# Mutating a nanobody against tRNA pseudouridine synthase B

The target is tRNA pseudouridine synthase B from the Bacteroidota/Chlorobiota group, an enzyme that converts a uridine in tRNA to pseudouridine.

Target sequence: MTGTNKKYDFLQGEVLLFDKSKEWTSFDLVQRVRNVLCRNLGIKKMKVGHAGTLDPLASGLMILCTGKATKQIESFQEKDKEYSAILKLGATTPSYDMETEEEIVPCKLPTKEKIAEILHKFIGESDQVPPLYSAVKIKGVRAFDYARRGEKPKLNPKKVIIKEINLKSIDLPFITIYVKCGKGTYIRSLARDIGRELGCGAYITELRRTKIGNFNVDDAMTIDDFLKNIKTFVTN

Starting nanobody (VHH), 115 residues: QVQLVESGGGLVQAGGSLRLSCAASGFTFKPHLMAWYRQAPGKEREWVAAIPIRDGELKYADSVKGRFTISRDNAKNTVYLQMNSLKPEDTAVYYCYVTTLESYWGQGTQVTVSA

Modelled complex:
Amino acid sequence: MTGTNKKYDFLQGEVLLFDKSKEWTSFDLVQRVRNVLCRNLGIKKMKVGHAGTLDPLASGLMILCTGKATKQIESFQEKDKEYSAILKLGATTPSYDMETEEEIVPCKLPTKEKIAEILHKFIGESDQVPPLYSAVKIKGVRAFDYARRGEKPKLNPKKVIIKEINLKSIDLPFITIYVKCGKGTYIRSLARDIGRELGCGAYITELRRTKIGNFNVDDAMTIDDFLKNIKTFVTN
Amino acid sequence: QVQLVESGGGLVQAGGSLRLSCAASGFTFKPHLMAWYRQAPGKEREWVAAIPIRDGELKYADSVKGRFTISRDNAKNTVYLQMNSLKPEDTAVYYCYVTTLESYWGQGTQVTVSA
Repeated sequence: MTGTNKKYDFLQGEVLLFDKSKEWTSFDLVQRVRNVLCRNLGIKKMKVGHAGTLDPLASGLMILCTGKATKQIESFQEKDKEYSAILKLGATTPSYDMETEEEIVPCKLPTKEKIAEILHKFIGESDQVPPLYSAVKIKGVRAFDYARRGEKPKLNPKKVIIKEINLKSIDLPFITIYVKCGKGTYIRSLARDIGRELGCGAYITELRRTKIGNFNVDDAMTIDDFLKNIKTFVTN
Repeated sequence: QVQLVESGGGLVQAGGSLRLSCAASGFTFKPHLMAWYRQAPGKEREWVAAIPIRDGELKYADSVKGRFTISRDNAKNTVYLQMNSLKPEDTAVYYCYVTTLESYWGQGTQVTVSA
């Protein structure tokens, strides 16, 4: 295999692709990478940031920037994202993922044709109400703080774009979908809205970000890979 | 086999009009939605307009609202994009997109808007 050897210069700046596993927060990943880099470079501080959060229960592509490359974060945040998601139909949760307790919605589950047709209705620009379990602020208080208190404040819609959405497989009550969307799209809100349009409720049981722009999760490393190879990365 | 054939592209001066057509054939399943996308060199593909086949609203990107009109002819299984008041930033390859249980893209037609 003929390839290009890349020498890392984390202080001048690098754009790193990570495949975040479930159970890690986006913050945990950044902090771990930063601490490992500082330790192995013998320095006290380094700029490390990420170019778009993933929910703790989600997996997949995160872009981390080091040093001067952190100036590129906004440009990565503007790129389209691609997701694979598994939705459970016939039930819902307050968070529209598996973080909160399931409630069964009595209904007749729809046909494959109806599901695909409803999914395609979401193509285009629209106003999306963010999920209550989010960092969106309402009167200076984050929405998830209201949710923990059992309150339901009014959330303002945000403009989003769904560029593509397709049914990939069906094993009722579960469906697997592909979504390509612009910045600021909440897949949890999309699941809520799909469930409402189908008349049966829905929430996310699995979520994976596979692409940011032209960056692909298949080219990403795990945190374990990074840890195993850190000595090599910092000496060359 | 599904075929999508775009036509109607070309070179036009700013302020002019073009009408794109996309003839669709060979579907095993009825379409759910027909749409137009565009892609300028070095940019991500952009959604332009969509028309649901059975029910639902016509939808337009904010950048084209009021200038472009999507329509279709059921008898000919053809979707159109009437583009009025064209601007240089409308220059792109325009793609027809059709969804059934699967999704299909046309090969594209070039639209060039000169200053």

The site spans a target helix, from Lys112 to Phe122, and nearby strands and loops that include Asp80, Ile123 to Glu125, and Lys159 to Leu167. Numbering is sequential along each chain and follows no antibody scheme. All structures and binding effects here are computed, and only experiments could confirm them.

Each mutant is built on and compared with the parent sequence, meaning the best design so far.

## p.Tyr97Phe/p.Thr99Val

Both mutations remove a hydroxyl from the binder's CDR3. Tyr97 grazes target Ile123, Glu164 and Asn166, while Thr99 rests on target His120 and hydrogen-bonds to it.

Once they are made, the predicted interaction is severely undermined, and no reliable bound structure emerges. Losing the bond to His120 may contribute, but the two effects cannot be separated. The parent sequence stays.

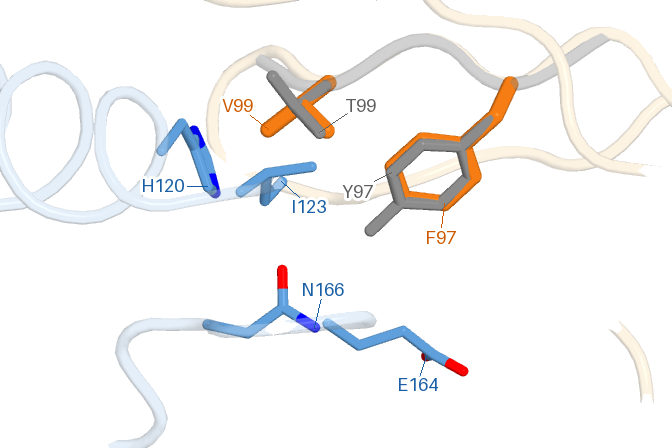
p.Tyr97Phe/p.Thr99Val is overlaid on the parent pose near target His120, Ile123, Glu164 and Asn166, with old side chains gray, new ones orange and target residues blue. Here and below, any dashes link polar atoms that lie close in one sampled model; a bond that most other predictions lack is treated as absent in the text.

## p.Ser103Pro

Ser103, in the binder's CDR3, hydrogen-bonds to target Asn166. Following p.Ser103Pro, the nanobody is predicted to bind more weakly, so serine stays.

Proline lies against Asn166 without that bond, and binder His32 loses its hydrogen bond to target Glu113. Nonpolar contact seems a poor substitute beside the asparagine amide.

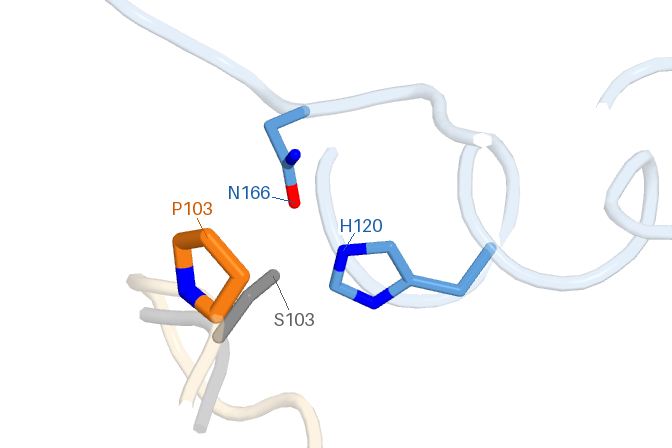
p.Ser103Pro is shown with target His120 and Asn166.

## p.Lys59Trp/p.Ser103Gln

Binder Lys59, in CDR2, hydrogen-bonds to the target backbone at Lys121 and Ile123, while Ser103 bonds to target Asn166. With both mutations in place, predicted binding is much weaker than for the parent sequence, and neither is kept.

The mutant cannot be placed with confidence. Tryptophan probably cannot bridge two backbone carbonyls as lysine can, though the longer glutamine may also cost something.

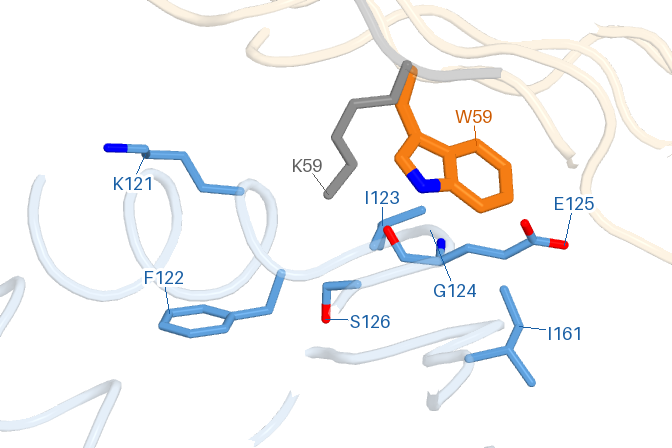
p.Lys59Trp is overlaid on the parent pose beside target Lys121 to Ser126 and Ile161.

## p.Ser103Thr

This mutation adds a methyl group beside the binder hydroxyl that bonds to target Asn166. The mutant is predicted to bind far worse and is discarded.

Threonine only brushes Asn166. Its branching may turn the hydroxyl away from its partner, a risk even in conservative substitutions.

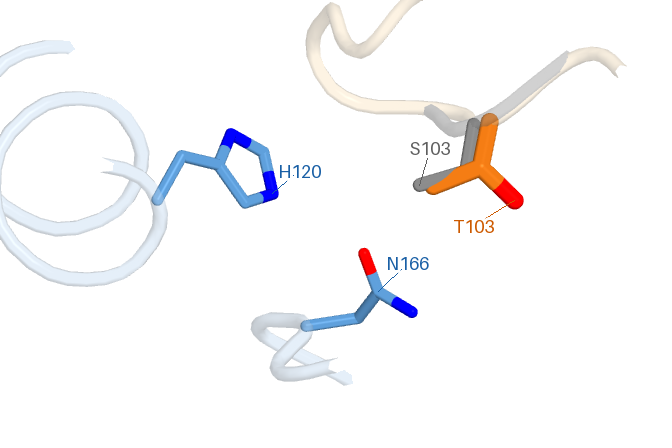
p.Ser103Thr is shown with target His120 and Asn166.

## p.His32Phe/p.Thr99Gly

Binder His32, in CDR1, lies against target Glu113, Ala116 and Glu117 and hydrogen-bonds to Glu113 and His120. Binder Thr99 also bonds to His120. Computed binding strength for this mutant is higher, and it becomes the parent sequence.

Phe32 covers all four helix residues, while Gly99 scarcely reaches His120. Binder Leu33 and Tyr97 now settle against His120, with Tyr97 adding a hydrogen bond. Removing the threonine side chain may let its neighbors close in, but neither mutation can be credited alone.

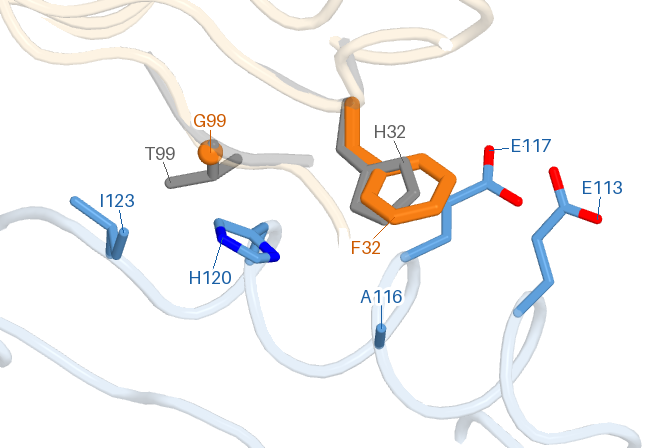
p.His32Phe/p.Thr99Gly is shown with target Glu113, Ala116, Glu117, His120 and Ile123.

## p.Pro31Ile/p.Leu101Phe

Binder Pro31, in CDR1, has no lasting target contact, and Leu101, in CDR3, leans on target Lys112. Assuming the binder acquires both mutations, the complex is expected to be much less stable, so the pair is dropped.

No dependable pose is available to explain this. Proline may hold CDR1 in shape, but this mutant alone cannot assign the loss.

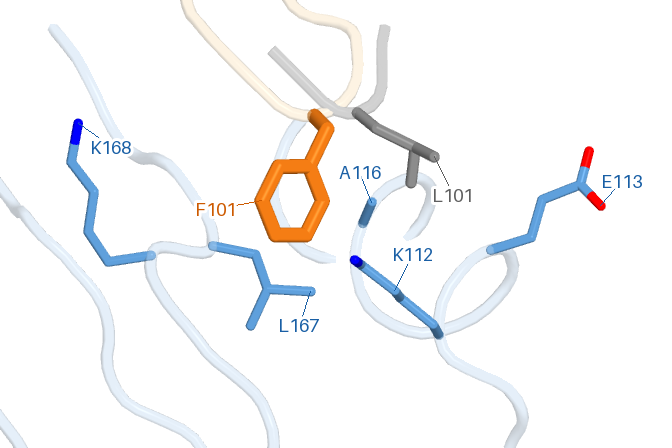
p.Leu101Phe is overlaid on the parent pose near target Lys112, Glu113, Ala116, Leu167 and Lys168.

## p.Ser103Pro alongside Phe32 and Gly99

Binder Ser103 still hydrogen-bonds to target Asn166 in this parent sequence. Once proline replaces it, the modelled interaction is weakened, and serine is retained.

Proline again trades the bond for simple contact, and binder Phe32 loses touch with target His120. A stiffer CDR3 may shift how the nanobody sits on the helix.

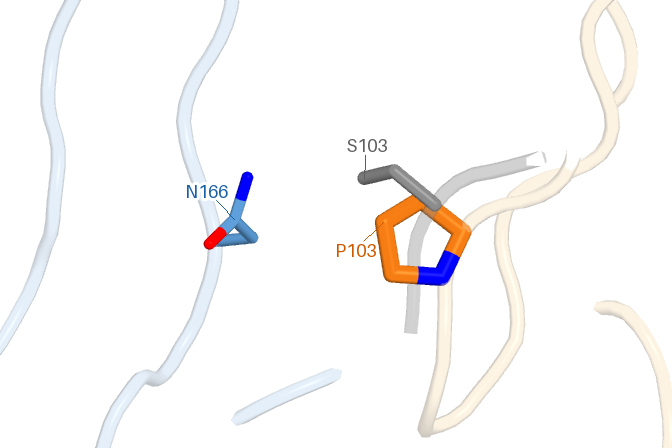
p.Ser103Pro is shown beside target Asn166.

## p.Leu101Phe

Binder Leu101, which touches target Lys112, now changes alone. Following p.Leu101Phe, the nanobody is predicted to bind more strongly, and this becomes the parent sequence.

Phe101 reaches target Lys112, Glu113 and Ala116, probably because its broad ring suits alanine and the carbon stems of the charged residues. Binder Arg54 moves its salt bridge from target Glu117 to Glu113 while resting against Glu117. Binder Tyr37 gains contact with target Lys163, and Tyr97 stops lying against target His120. In hindsight, the earlier double mutant's loss points to p.Pro31Ile, alone or in combination.

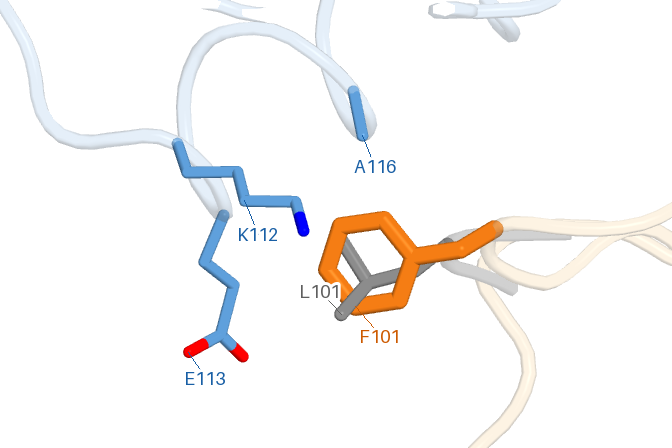
p.Leu101Phe is shown with target Lys112, Glu113 and Ala116.

## p.Ser103Pro alongside Phe101

The mutation again replaces the binder serine bonded to target Asn166. With it in place, predicted binding is much weaker than for the parent sequence, which stands.

Proline touches Asn166 as before. The missing hydrogen bond is a likely cost, but the contacts do not explain the larger penalty here.

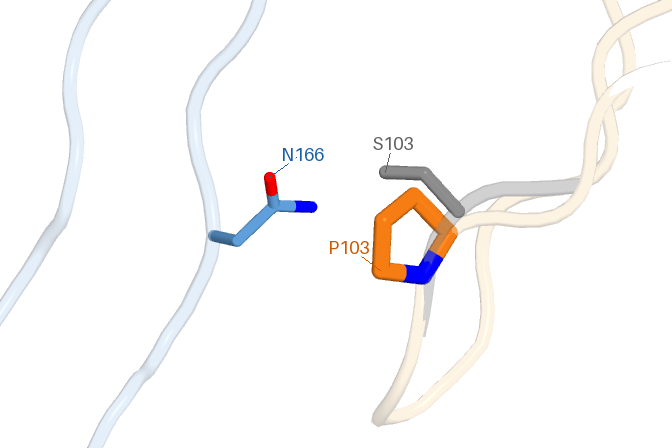
p.Ser103Pro is shown next to target Asn166.

## p.Leu33Tyr/p.Phe101Leu

Binder Leu33, in CDR1, sits against target His120, and Phe101 covers target Lys112, Glu113 and Ala116. This mutant is predicted to bind far worse and is set aside.

Tyr33 touches both His120 and target Ile123, but Leu101 reaches only Lys112, and binder Tyr37 loses its packing against target Lys163. Undoing p.Leu101Phe probably explains part of the drop, while the tyrosine's own effect is uncertain.

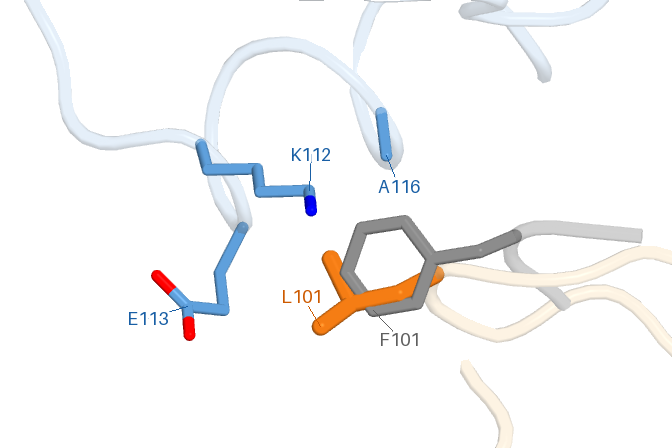
p.Phe101Leu is shown with target Lys112, Glu113 and Ala116.

## p.Phe29Tyr/p.Asp55Phe

Binder Phe29, in CDR1, rests on target Glu113, while Asp55, in CDR2, skims target Glu117 and Lys121. Computed binding strength for this mutant is far lower, so neither mutation is carried forward.

Tyr29 makes no steady contact and Phe55 only grazes Glu117, although binder Arg54 regains its salt bridge there. Lost packing at position 29 and an exposed ring at 55 are both plausible costs.

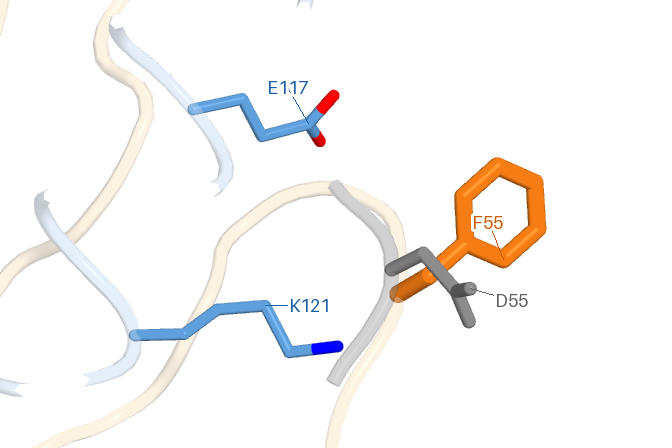
p.Asp55Phe is shown with target Glu117 and Lys121.

## p.Phe32Lys

Binder Phe32 lies across target Glu113, Ala116, Glu117 and His120. Assuming the binder acquires lysine here, the complex is expected to be far less stable, so phenylalanine stays.

No trustworthy pose is found. Despite the nearby glutamates, this patch seems to prefer a flat ring to a flexible, charged chain that is costly to bury.

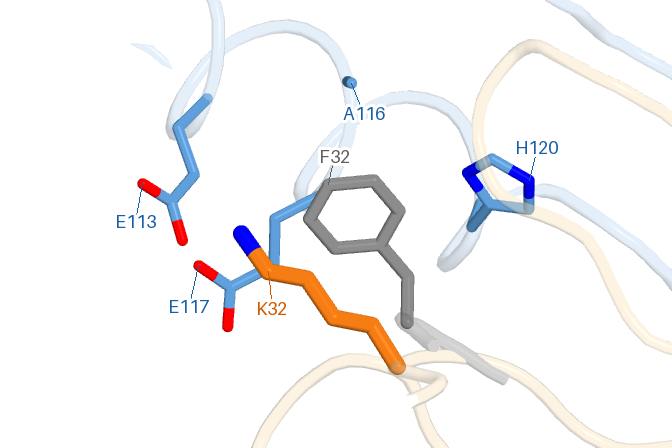
p.Phe32Lys is overlaid on the parent pose with target Glu113, Ala116, Glu117 and His120.

## p.Asp55Ser/p.Thr100Ser

Binder Asp55 lightly contacts target Glu117 and Lys121, and Thr100, in CDR3, bonds through its backbone to target His120. Once both become serine, the predicted interaction is undermined, and the parent sequence remains.

Ser100 keeps the backbone bond, Ser55 has no lasting contact, and binder Arg54 switches its salt bridge from target Glu113 to Glu117. The original residues may help position their loops, though their roles are not separated here.

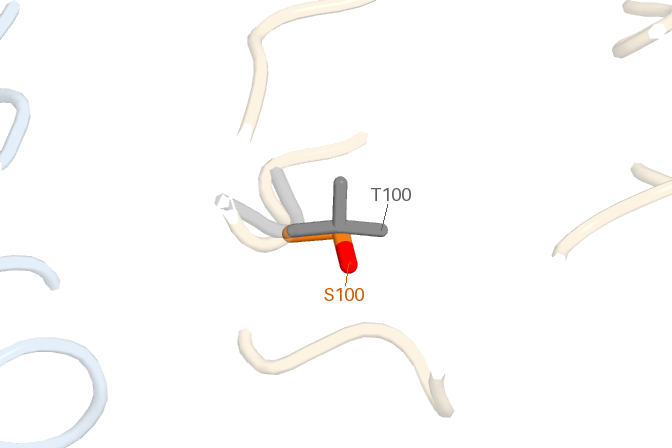
p.Thr100Ser is shown with no target residue near enough to draw.

## p.Phe29Arg/p.Tyr97Glu

Binder Phe29 contacts target Glu113, and binder Tyr97 lies against target Ile123. Following these mutations, the nanobody is predicted to bind much more weakly, and both are rejected.

Its placement becomes uncertain. Exchanging two rings for charges probably sacrifices packing, and glutamate would be a poor neighbor for isoleucine, but either mutation could be responsible.

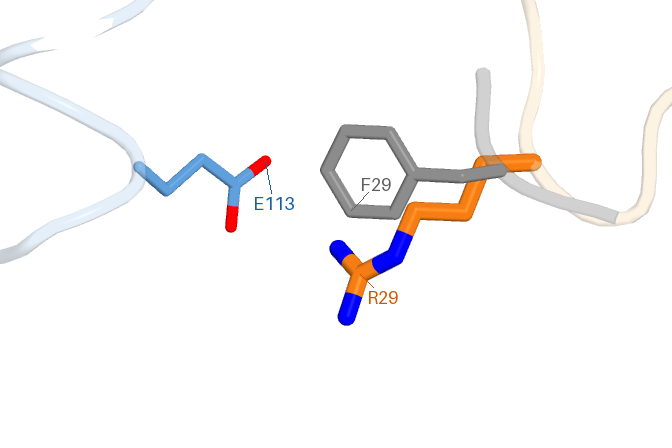
p.Phe29Arg is overlaid on the parent pose beside target Glu113.

## p.Glu102Tyr/p.Ser103Asp

In the binder's CDR3, Glu102 hardly reaches target Asn166, whereas Ser103 hydrogen-bonds to it. With both mutations in place, modelled binding is much weaker, leaving the parent sequence unchanged.

There is no reliable pose to inspect. Asp103 might be repelled by target Glu164, or the bulky Tyr102 might disturb the loop.

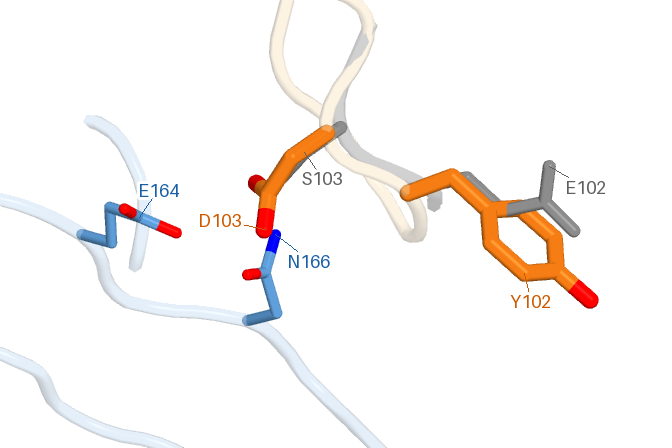
p.Glu102Tyr/p.Ser103Asp is overlaid on the parent pose near target Glu164 and Asn166.

## The final design: p.His32Phe/p.Thr99Gly/p.Leu101Phe

The best design overall carries these three mutations. It has a confidently modelled interface and is predicted to bind far better than the starting nanobody.

Final sequence: QVQLVESGGGLVQAGGSLRLSCAASGFTFKPFLMAWYRQAPGKEREWVAAIPIRDGELKYADSVKGRFTISRDNAKNTVYLQMNSLKPEDTAVYYCYVGTFESYWGQGTQVTVSA

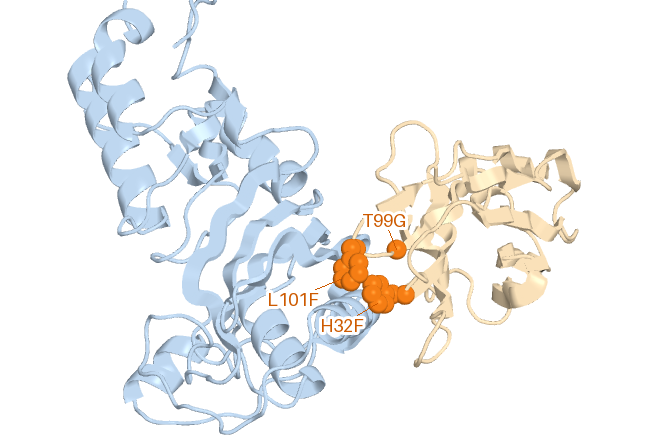
The whole final complex shows the target in pale blue and the binder in pale orange, with side chains that differ from the start as orange spheres.

## What this target wants from a binder

The predictions favor aromatic rings against the target helix, despite its many charges: phenylalanine at binder positions 29, 32 and 101, with Gly99 accompanying Phe32. Binder Leu33 and Tyr97 extend the packing to target His120 and Ile123.

Around this patch, they favor a small, unbranched hydrogen-bonding residue at binder position 103, where serine pairs with target Asn166. The model also retains binder Arg54 paired with target Glu113, and binder Lys59 bonded to the target backbone. Binder framework residues Tyr37, Glu44, Arg45, Trp47, Asp62 and Trp105 contact the strands and loops, but no mutant tests them.

The predictions disfavor proline or threonine at binder position 103 and lysine at 32. Replacing binder Phe29, Pro31, Asp55, Lys59 or Tyr97 also looks risky, though that evidence comes only from double mutants.